The surface this nanobody covers on its target, an NlpC/P60 domain-containing protein from Bacteroidota, spans a group of strands, the neighbouring loops and a tryptophan on a helix. It offers aromatic rings, accessible backbone and several charged side chains.

Target sequence: MLESGITKISLLPVRSEPRQQAELVTQLLFGEMYTIHEKQGEWLRIVTHSDQYSGFINVSQHSPLDARTARDLENSDKSVVLDLVHSITENDRKFPVSIGSILYHFDGVTARIGKDKYHFSGKTIPSGQGFGQPDMIIKLAMKLLHAPYLWGGRGPFGIDCSGFVQLVYRCAGVELPRDAWQQAATGKTLHFIHEARAGDLAFFSNEEGRIIHVGMLMGDGTIIHASGMVRIDTIDHYGIFRKDIRKYSHQLRIIKRIL

Starting nanobody: QVQLVESGGGSVQAGGSLRLSCAASGTTSKIVFVGWFRQAPGKEREGVAALQTKNRDTYYADSVKGRFTVSLDNAKNTVYLQMNSLKPEDTALYYCAALLAPTPAPLSRYLYDYWGQGTQVTVSA

Structure prediction before any mutation:
Amino acid sequence: MLESGITKISLLPVRSEPRQQAELVTQLLFGEMYTIHEKQGEWLRIVTHSDQYSGFINVSQHSPLDARTARDLENSDKSVVLDLVHSITENDRKFPVSIGSILYHFDGVTARIGKDKYHFSGKTIPSGQGFGQPDMIIKLAMKLLHAPYLWGGRGPFGIDCSGFVQLVYRCAGVELPRDAWQQAATGKTLHFIHEARAGDLAFFSNEEGRIIHVGMLMGDGTIIHASGMVRIDTIDHYGIFRKDIRKYSHQLRIIKRIL
Amino acid sequence: QVQLVESGGGSVQAGGSLRLSCAASGTTSKIVFVGWFRQAPGKEREGVAALQTKNRDTYYADSVKGRFTVSLDNAKNTVYLQMNSLKPEDTALYYCAALLAPTPAPLSRYLYDYWGQGTQVTVSA
């Protein structure tokens, strides 16, 4: 049986190689679990539970999770943090958590991971709740407006295009895969942009036809997406038009409806 | 469990072509990427090419772009590496490998779960 871990720090970097200089491939948020596949010195090769992503974490940031506790957490009610950033406290240790973090056994005041208790006074929503209301998903996306782009990022201080969509949808009650190409295989395909409504996802390709970008349609001829920063731009059947530079920046490939 | 068997290696003069095959068996439906790696004497194993098995997206190291092509035959559970315009520096032991998880870095040798035994490619000047 493989060993498990859980993220008990604000944000856990996951890298492509067992080195600090290696490419960031994703980040785990507080409460996200992973399975350990291999140990190489100071590094652990893991697979994440929520989106099945593979990469390396440093042992100094690893929090072991025994099998009984892992099963308990997997079967428990979960709450999703809605604040961009909010403090959480374990005994005397106070630290930040960010939007999309997961709290287990949360009663409105206290969450638990095994015997460890966490006091949290911020805003949450029960996991899986929240669904099908376009105004809600727009409000969630707008919380992240202007967040800087970071390849591999999943937080308000650095986020990539598919990470942005993933976090917004988690808060809206839907777990999406990590990468844009995986997200593009989800949901119902729309054939024309005029059929789209707020919350629908638009995917963009490079010249080779590979999906390289994703954003969320706002229902008013605009798209919110992480490109340089989380920003709102005009979209039409050709793609995203950047008014500030008077150019199309992304070529539209496919539109998907999840909700 | 996944098993991988490479074939198609051999000797060829510079400018020539070879086609390597990687036959996969076992729980092949779980494979997300098949990657080709190579290791020349005295060097570290390096990523050459990779293919995402469901959507057929391909990835290439800069040193082989335009010369190598990776493809998949679903009916045979076989991935091919077509190597054209071969150079002496392409001489290496070539491995195929399978990765059962998504990644934006499919050329990272560190991420792969299963490996073949390798097939030798020798390119003479």

All structures and outcomes here are computed predictions, so real binding may differ. Numbering is sequential along each chain and follows no antibody scheme.

At the start, the binder's CDR3 lies across target Q52 to F56 and reaches target S16 to P18, V25, R45 and W151. Binder V32 in CDR1 and binder Q52 in CDR2 meet target W181, while CDR2 residues 57 to 59 gather around target R210.

## Round 1: L111→R

The CDR3 swap L111→R is predicted to weaken binding. The leucine rests against target G55 and F56, and with arginine there the binder cannot be placed reliably. A charged side chain is probably a poor substitute beside that nonpolar ring. The starting design remains the running best.

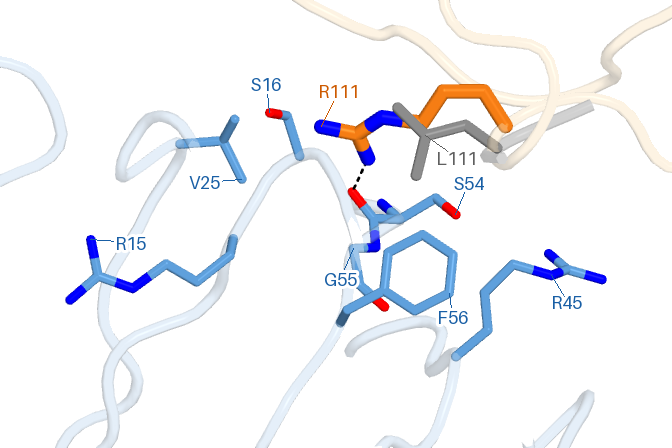
L111→R near target S16, R45, G55 and F56, with the old side chain in gray, the new one in orange and target residues in blue. Here and below, any dashes link polar atoms that lie close in one sampled model; some don't hold up in repeat predictions, and the text doesn't count them.

## Round 2: S108→D + L111→T

With S108→D + L111→T, the design ranks lower, and both swaps are dropped. Binder S108 hydrogen bonds to the backbone of target S16, and binder L111 covers target G55 and F56; the variant's position is uncertain. Aspartate lacks serine's donor hydroxyl and threonine offers less nonpolar surface than leucine, so either could be responsible.

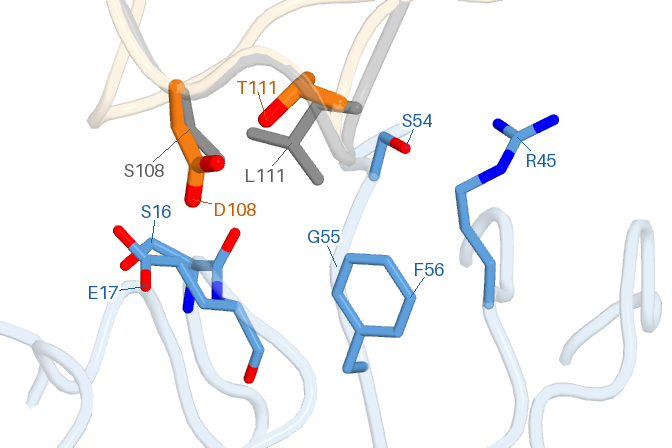
S108→D + L111→T laid onto the earlier design's pose, near target S16, E17, G55 and F56.

## Round 3: Y110→P

Y110→P improves predicted binding and gives a new running best. Proline touches the same target residues as tyrosine did: E17, P18 and F56. The contacts therefore don't explain the gain, though proline's restricted backbone may help hold CDR3 in a suitable shape.

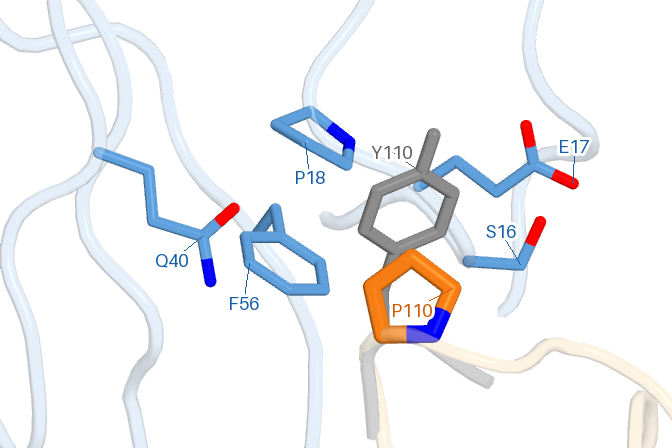
Y110→P beside target E17, P18 and F56.

## Round 4: P104→T + L111→E

The pair P104→T + L111→E comes out far behind in the prediction and is discarded. In the running best, binder P104 sits against target V25, Y53 and W151, and binder L111 against target S16 and F56. No dependable pose emerges for the variant. Making two nonpolar contacts polar at once may be too costly, but their shares cannot be separated.

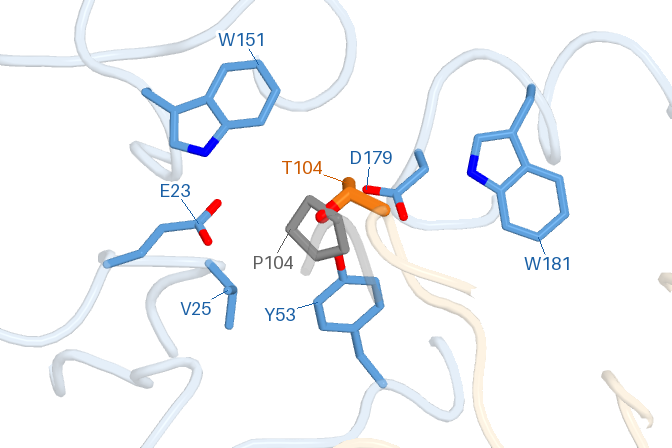
P104→T among target E23, V25, Y53 and W151.

## Round 5: P102→G

P102→G reduces predicted binding, so the proline stays. It contacts target Q52, Y53 and Q182, whereas the glycine variant has no clear placement. Glycine removes the ring and frees the backbone, which this version of CDR3 appears to tolerate poorly.

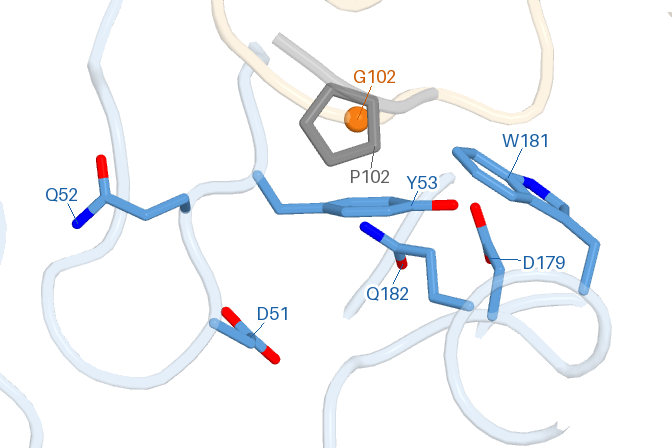
P102→G near target Q52, Y53 and Q182.

## Round 6: N55→H

In CDR2, N55→H is predicted to weaken binding greatly and is not kept. The asparagine only grazes target W181, yet with histidine the whole complex becomes uncertain. So light a contact doesn't account for so large a loss.

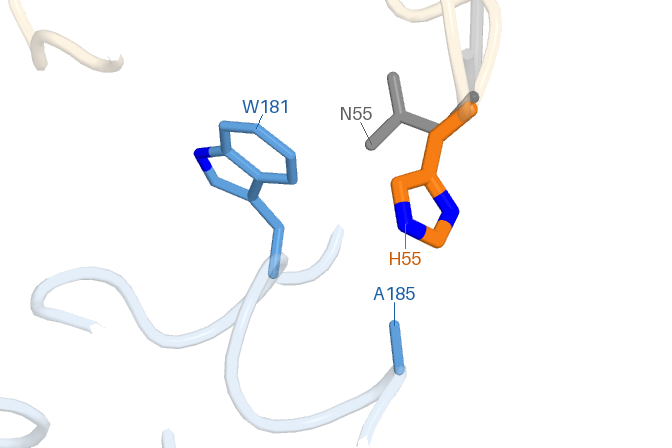
N55→H beside target W181 and A185.

## Round 7: N55→L

N55→L ranks lower than the running best, though less severely than histidine did. Leucine might seem a natural partner for target W181, but it yields no trustworthy pose. Asparagine stays, and may matter for the shape of CDR2, since it adopts turn conformations that many residues find strained.

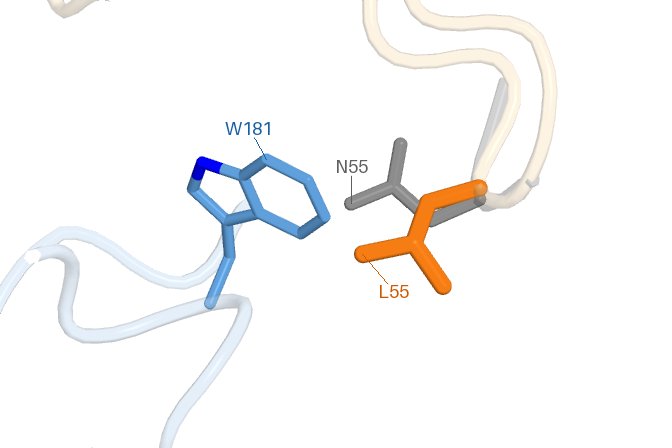
N55→L next to target W181.

## Round 8: P104→S

With P104→S, the nanobody is predicted to bind more tightly, and the swap is carried forward. Proline made packing contacts with target V25, Y53 and W151. Serine keeps the contact with target W151, hydrogen bonds to target E23 and forms a backbone hydrogen bond to target Y53.

Elsewhere, binder F33 now meets target W181, and binder P102 pairs backbone to backbone with target S54. Replacing proline supplies both a hydroxyl and a backbone NH, which plausibly lets the loop settle into a better bonded arrangement.

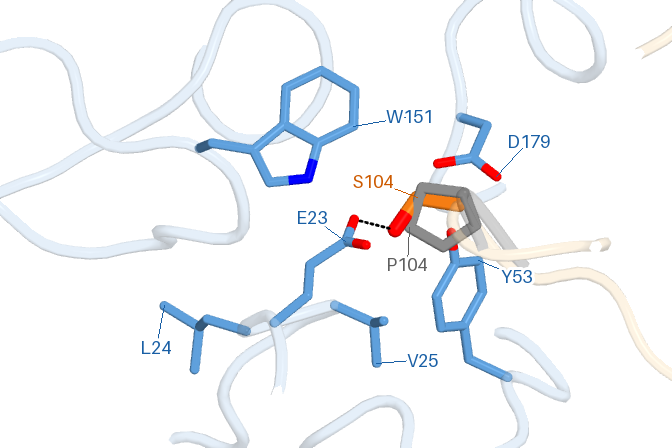
P104→S among target E23, V25, Y53 and W151.

## Round 9: D113→N

D113→N leaves predicted binding essentially unchanged and is not adopted. The aspartate's salt bridge with target R45 gives way to a glancing contact. That charge pair apparently contributes little overall, as is common when water competes for both partners.

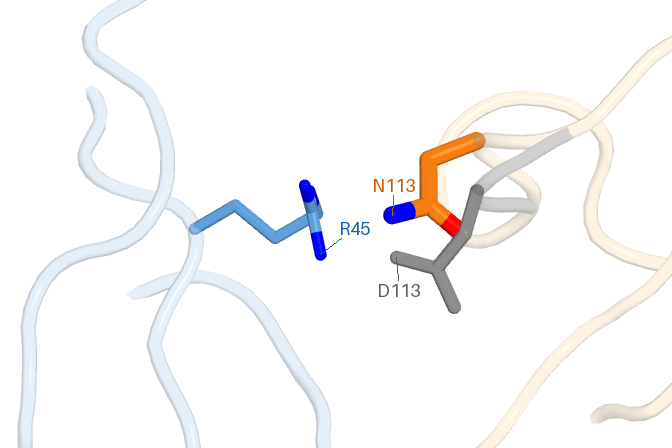
D113→N beside target R45.

## Round 10: S104→M

S104→M ranks far lower, and serine is retained. Its hydrogen bonds to target E23 and Y53 and its contact with target W151 have no clear counterpart, because the variant cannot be positioned with confidence. Methionine may suffer from bringing extra bulk without a strong hydrogen bonding group for the acidic residues nearby.

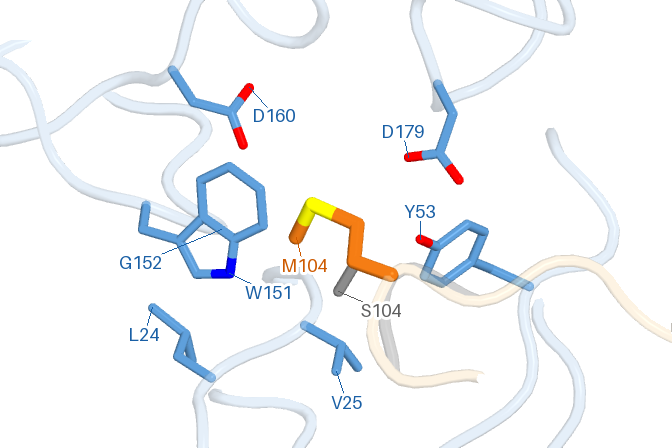
S104→M among target Y53, W151, D160 and D179.

## Round 11: T103→W

Predicted binding is sharply reduced by T103→W, which is dropped. The threonine lightly brushes target V25, Y53, S54 and D179, while the tryptophan variant has no settled pose. Several light contacts can look like room to fill, but here they may mark a space too narrow for an indole ring.

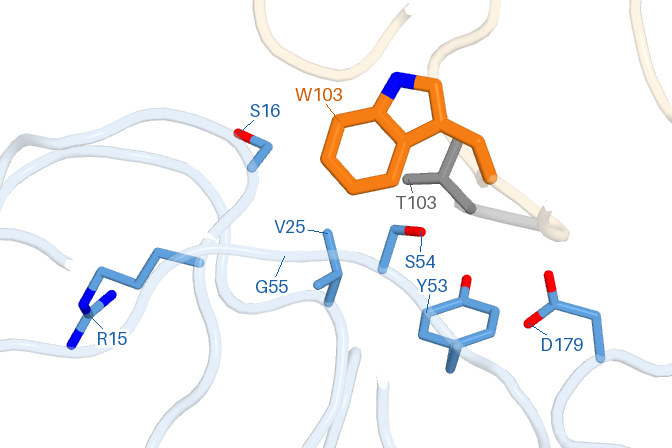
T103→W among target V25, Y53, S54 and D179.

## Round 12: P102→G

P102→G, now in a binder carrying S104, comes out ahead in the prediction and joins the running best. Proline's packing against target Q52, Y53 and Q182 goes, but glycine keeps the backbone pairing with target S54 and adds one with target Q52. Binder A101 gains contact with target V47, while binder S108 loses its packing against target S16.

The only difference from round 5 is serine at binder position 104, so the effect of glycine depends on that neighbour. A likely reading is that flexibility helps once hydrogen bonds anchor the loop, letting it line up with the target strand.

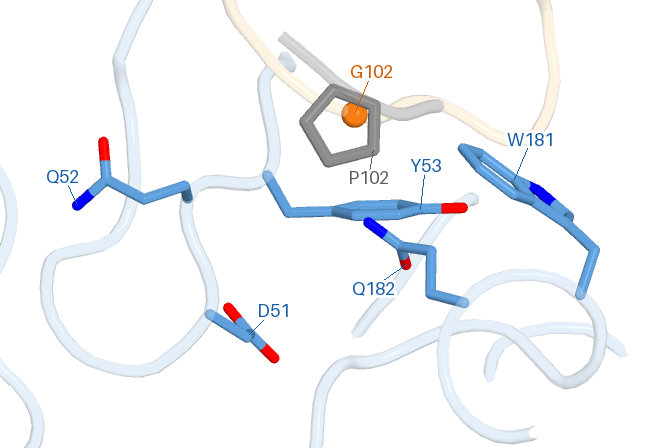
P102→G near target D51, Q52, Y53 and Q182.

## Round 13: Y59→N

Y59→N ranks about level with the running best, which keeps its tyrosine. The ring lies against target R210, whereas asparagine finds no lasting partner. Binder N55 gains packing with target W181, as does binder S108 with target S16, which may offset the loss.

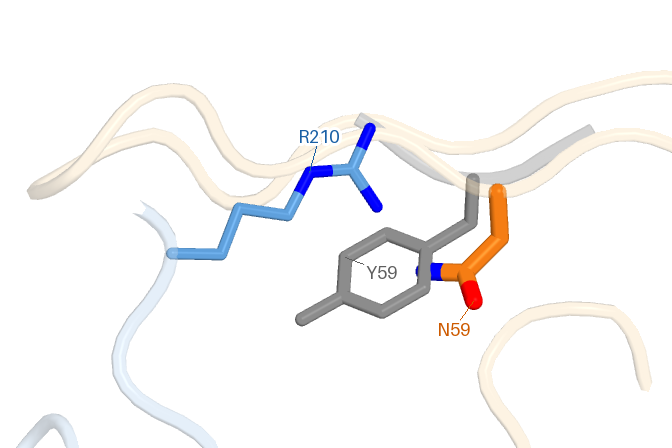
Y59→N beside target R210.

## Round 14: S104→R + A105→T

Predicted binding is about the same with S104→R + A105→T, and neither swap is kept. Arginine preserves the backbone hydrogen bond to target Y53 and the contact with target W151. It loses the bond to target E23 but adds hydrogen bonds to target Y53 and S162 and salt bridges with target D160 and D179. Binder T105 rests on target S16, where alanine only skimmed target S16, E23 and V25.

A long side chain can thus fit, at least alongside binder T105. Repulsion from nearby target R178 and the cost of stripping water from the charges may cancel the new bonds.

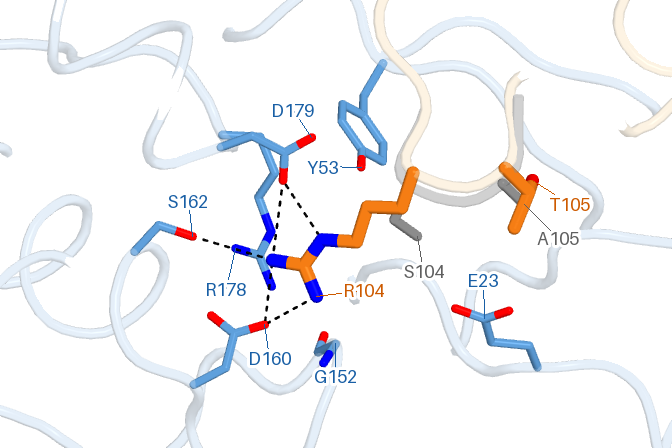
S104→R + A105→T with target E23, Y53, D160, S162, R178 and D179.

## Round 15: D113→P

D113→P is predicted to strengthen binding and is carried forward. The salt bridge with target R45 shrinks to a faint touch, and binder S108 regains its packing against target S16. Asparagine also removed the charge and brought no gain, so the benefit more likely comes from proline constraining the end of CDR3.

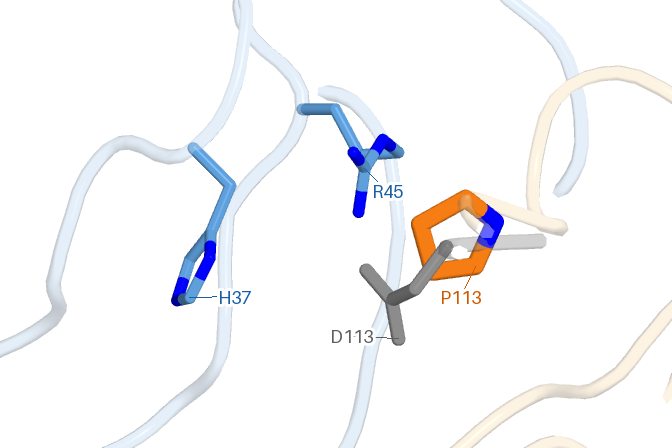
D113→P near target H37 and R45.

## Round 16: T58→W

T58→W makes no appreciable difference to predicted binding and is left out. The backbone hydrogen bond to target R210 persists, and the indole adds contact with target E208 and R210. Covering these flexible, charged side chains seems to earn little.

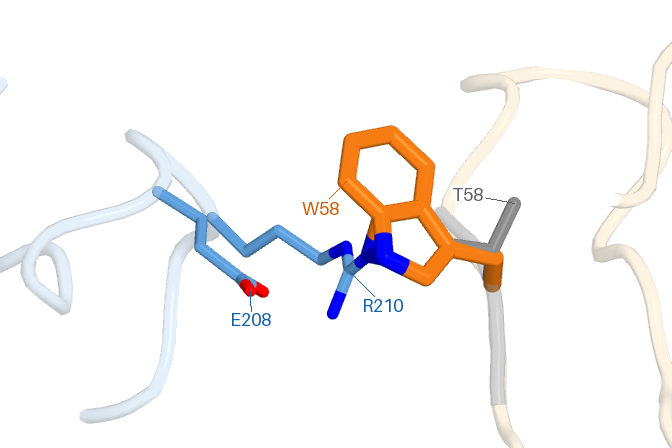
T58→W beside target E208 and R210.

## Round 17: T58→P + A101→H

T58→P + A101→H ranks higher, and both swaps are kept. Binder P58 maintains the backbone hydrogen bond to target R210. At binder position 101, alanine touched target V47 and S54, and histidine touches target V47 and Q52. A stiffer CDR2, a better fit from histidine or both could explain the gain, as neither swap is tested alone.

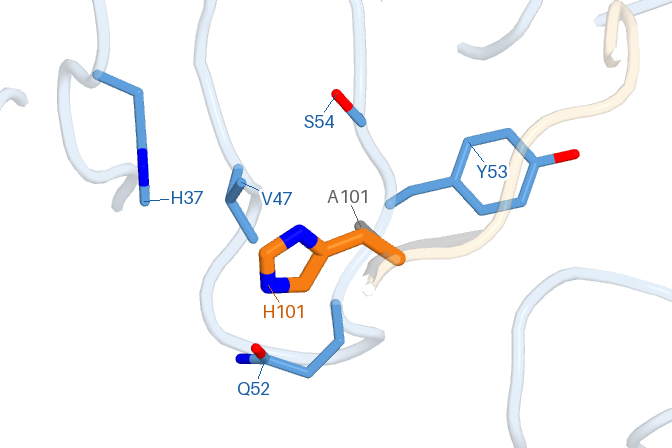
A101→H among target H37, V47, Q52 and S54.

## The final design and what the target favors

The round 17 design is the best overall. It carries T58→P + A101→H + P102→G + P104→S + Y110→P + D113→P, ranks far higher than the start and has a confidently predicted interface.

Final nanobody: QVQLVESGGGSVQAGGSLRLSCAASGTTSKIVFVGWFRQAPGKEREGVAALQTKNRDPYYADSVKGRFTVSLDNAKNTVYLQMNSLKPEDTALYYCAALLHGTSAPLSRPLYPYWGQGTQVTVSA

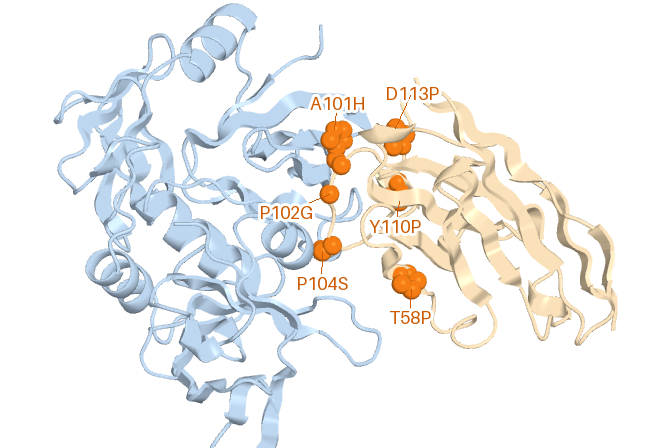
The whole final complex, with the target in pale blue, the binder in pale orange and side chains that differ from the start as orange spheres.

The predictions favor a CDR3 that hydrogen bonds along target Q52 to S54. Serine at binder position 104 supports this while reaching target E23 and W151, and glycine at binder 102 helps once that serine is present. Binder H101 fits beside target V47, though its benefit is seen only together with binder P58. Further along, the preference is for nonpolar binder residues, P110 and L111, against target F56, and for proline at binder 113 over a salt bridge to target R45.

Outside CDR3, the favored design keeps binder V32 and Q52 on target W181 and a backbone hydrogen bond from binder 58 to target R210, where adding or removing an aromatic ring changes little. On the binder, the predictions argue against charged or polar replacements for L111, tryptophan at 103, methionine at 104, and histidine or leucine in place of N55.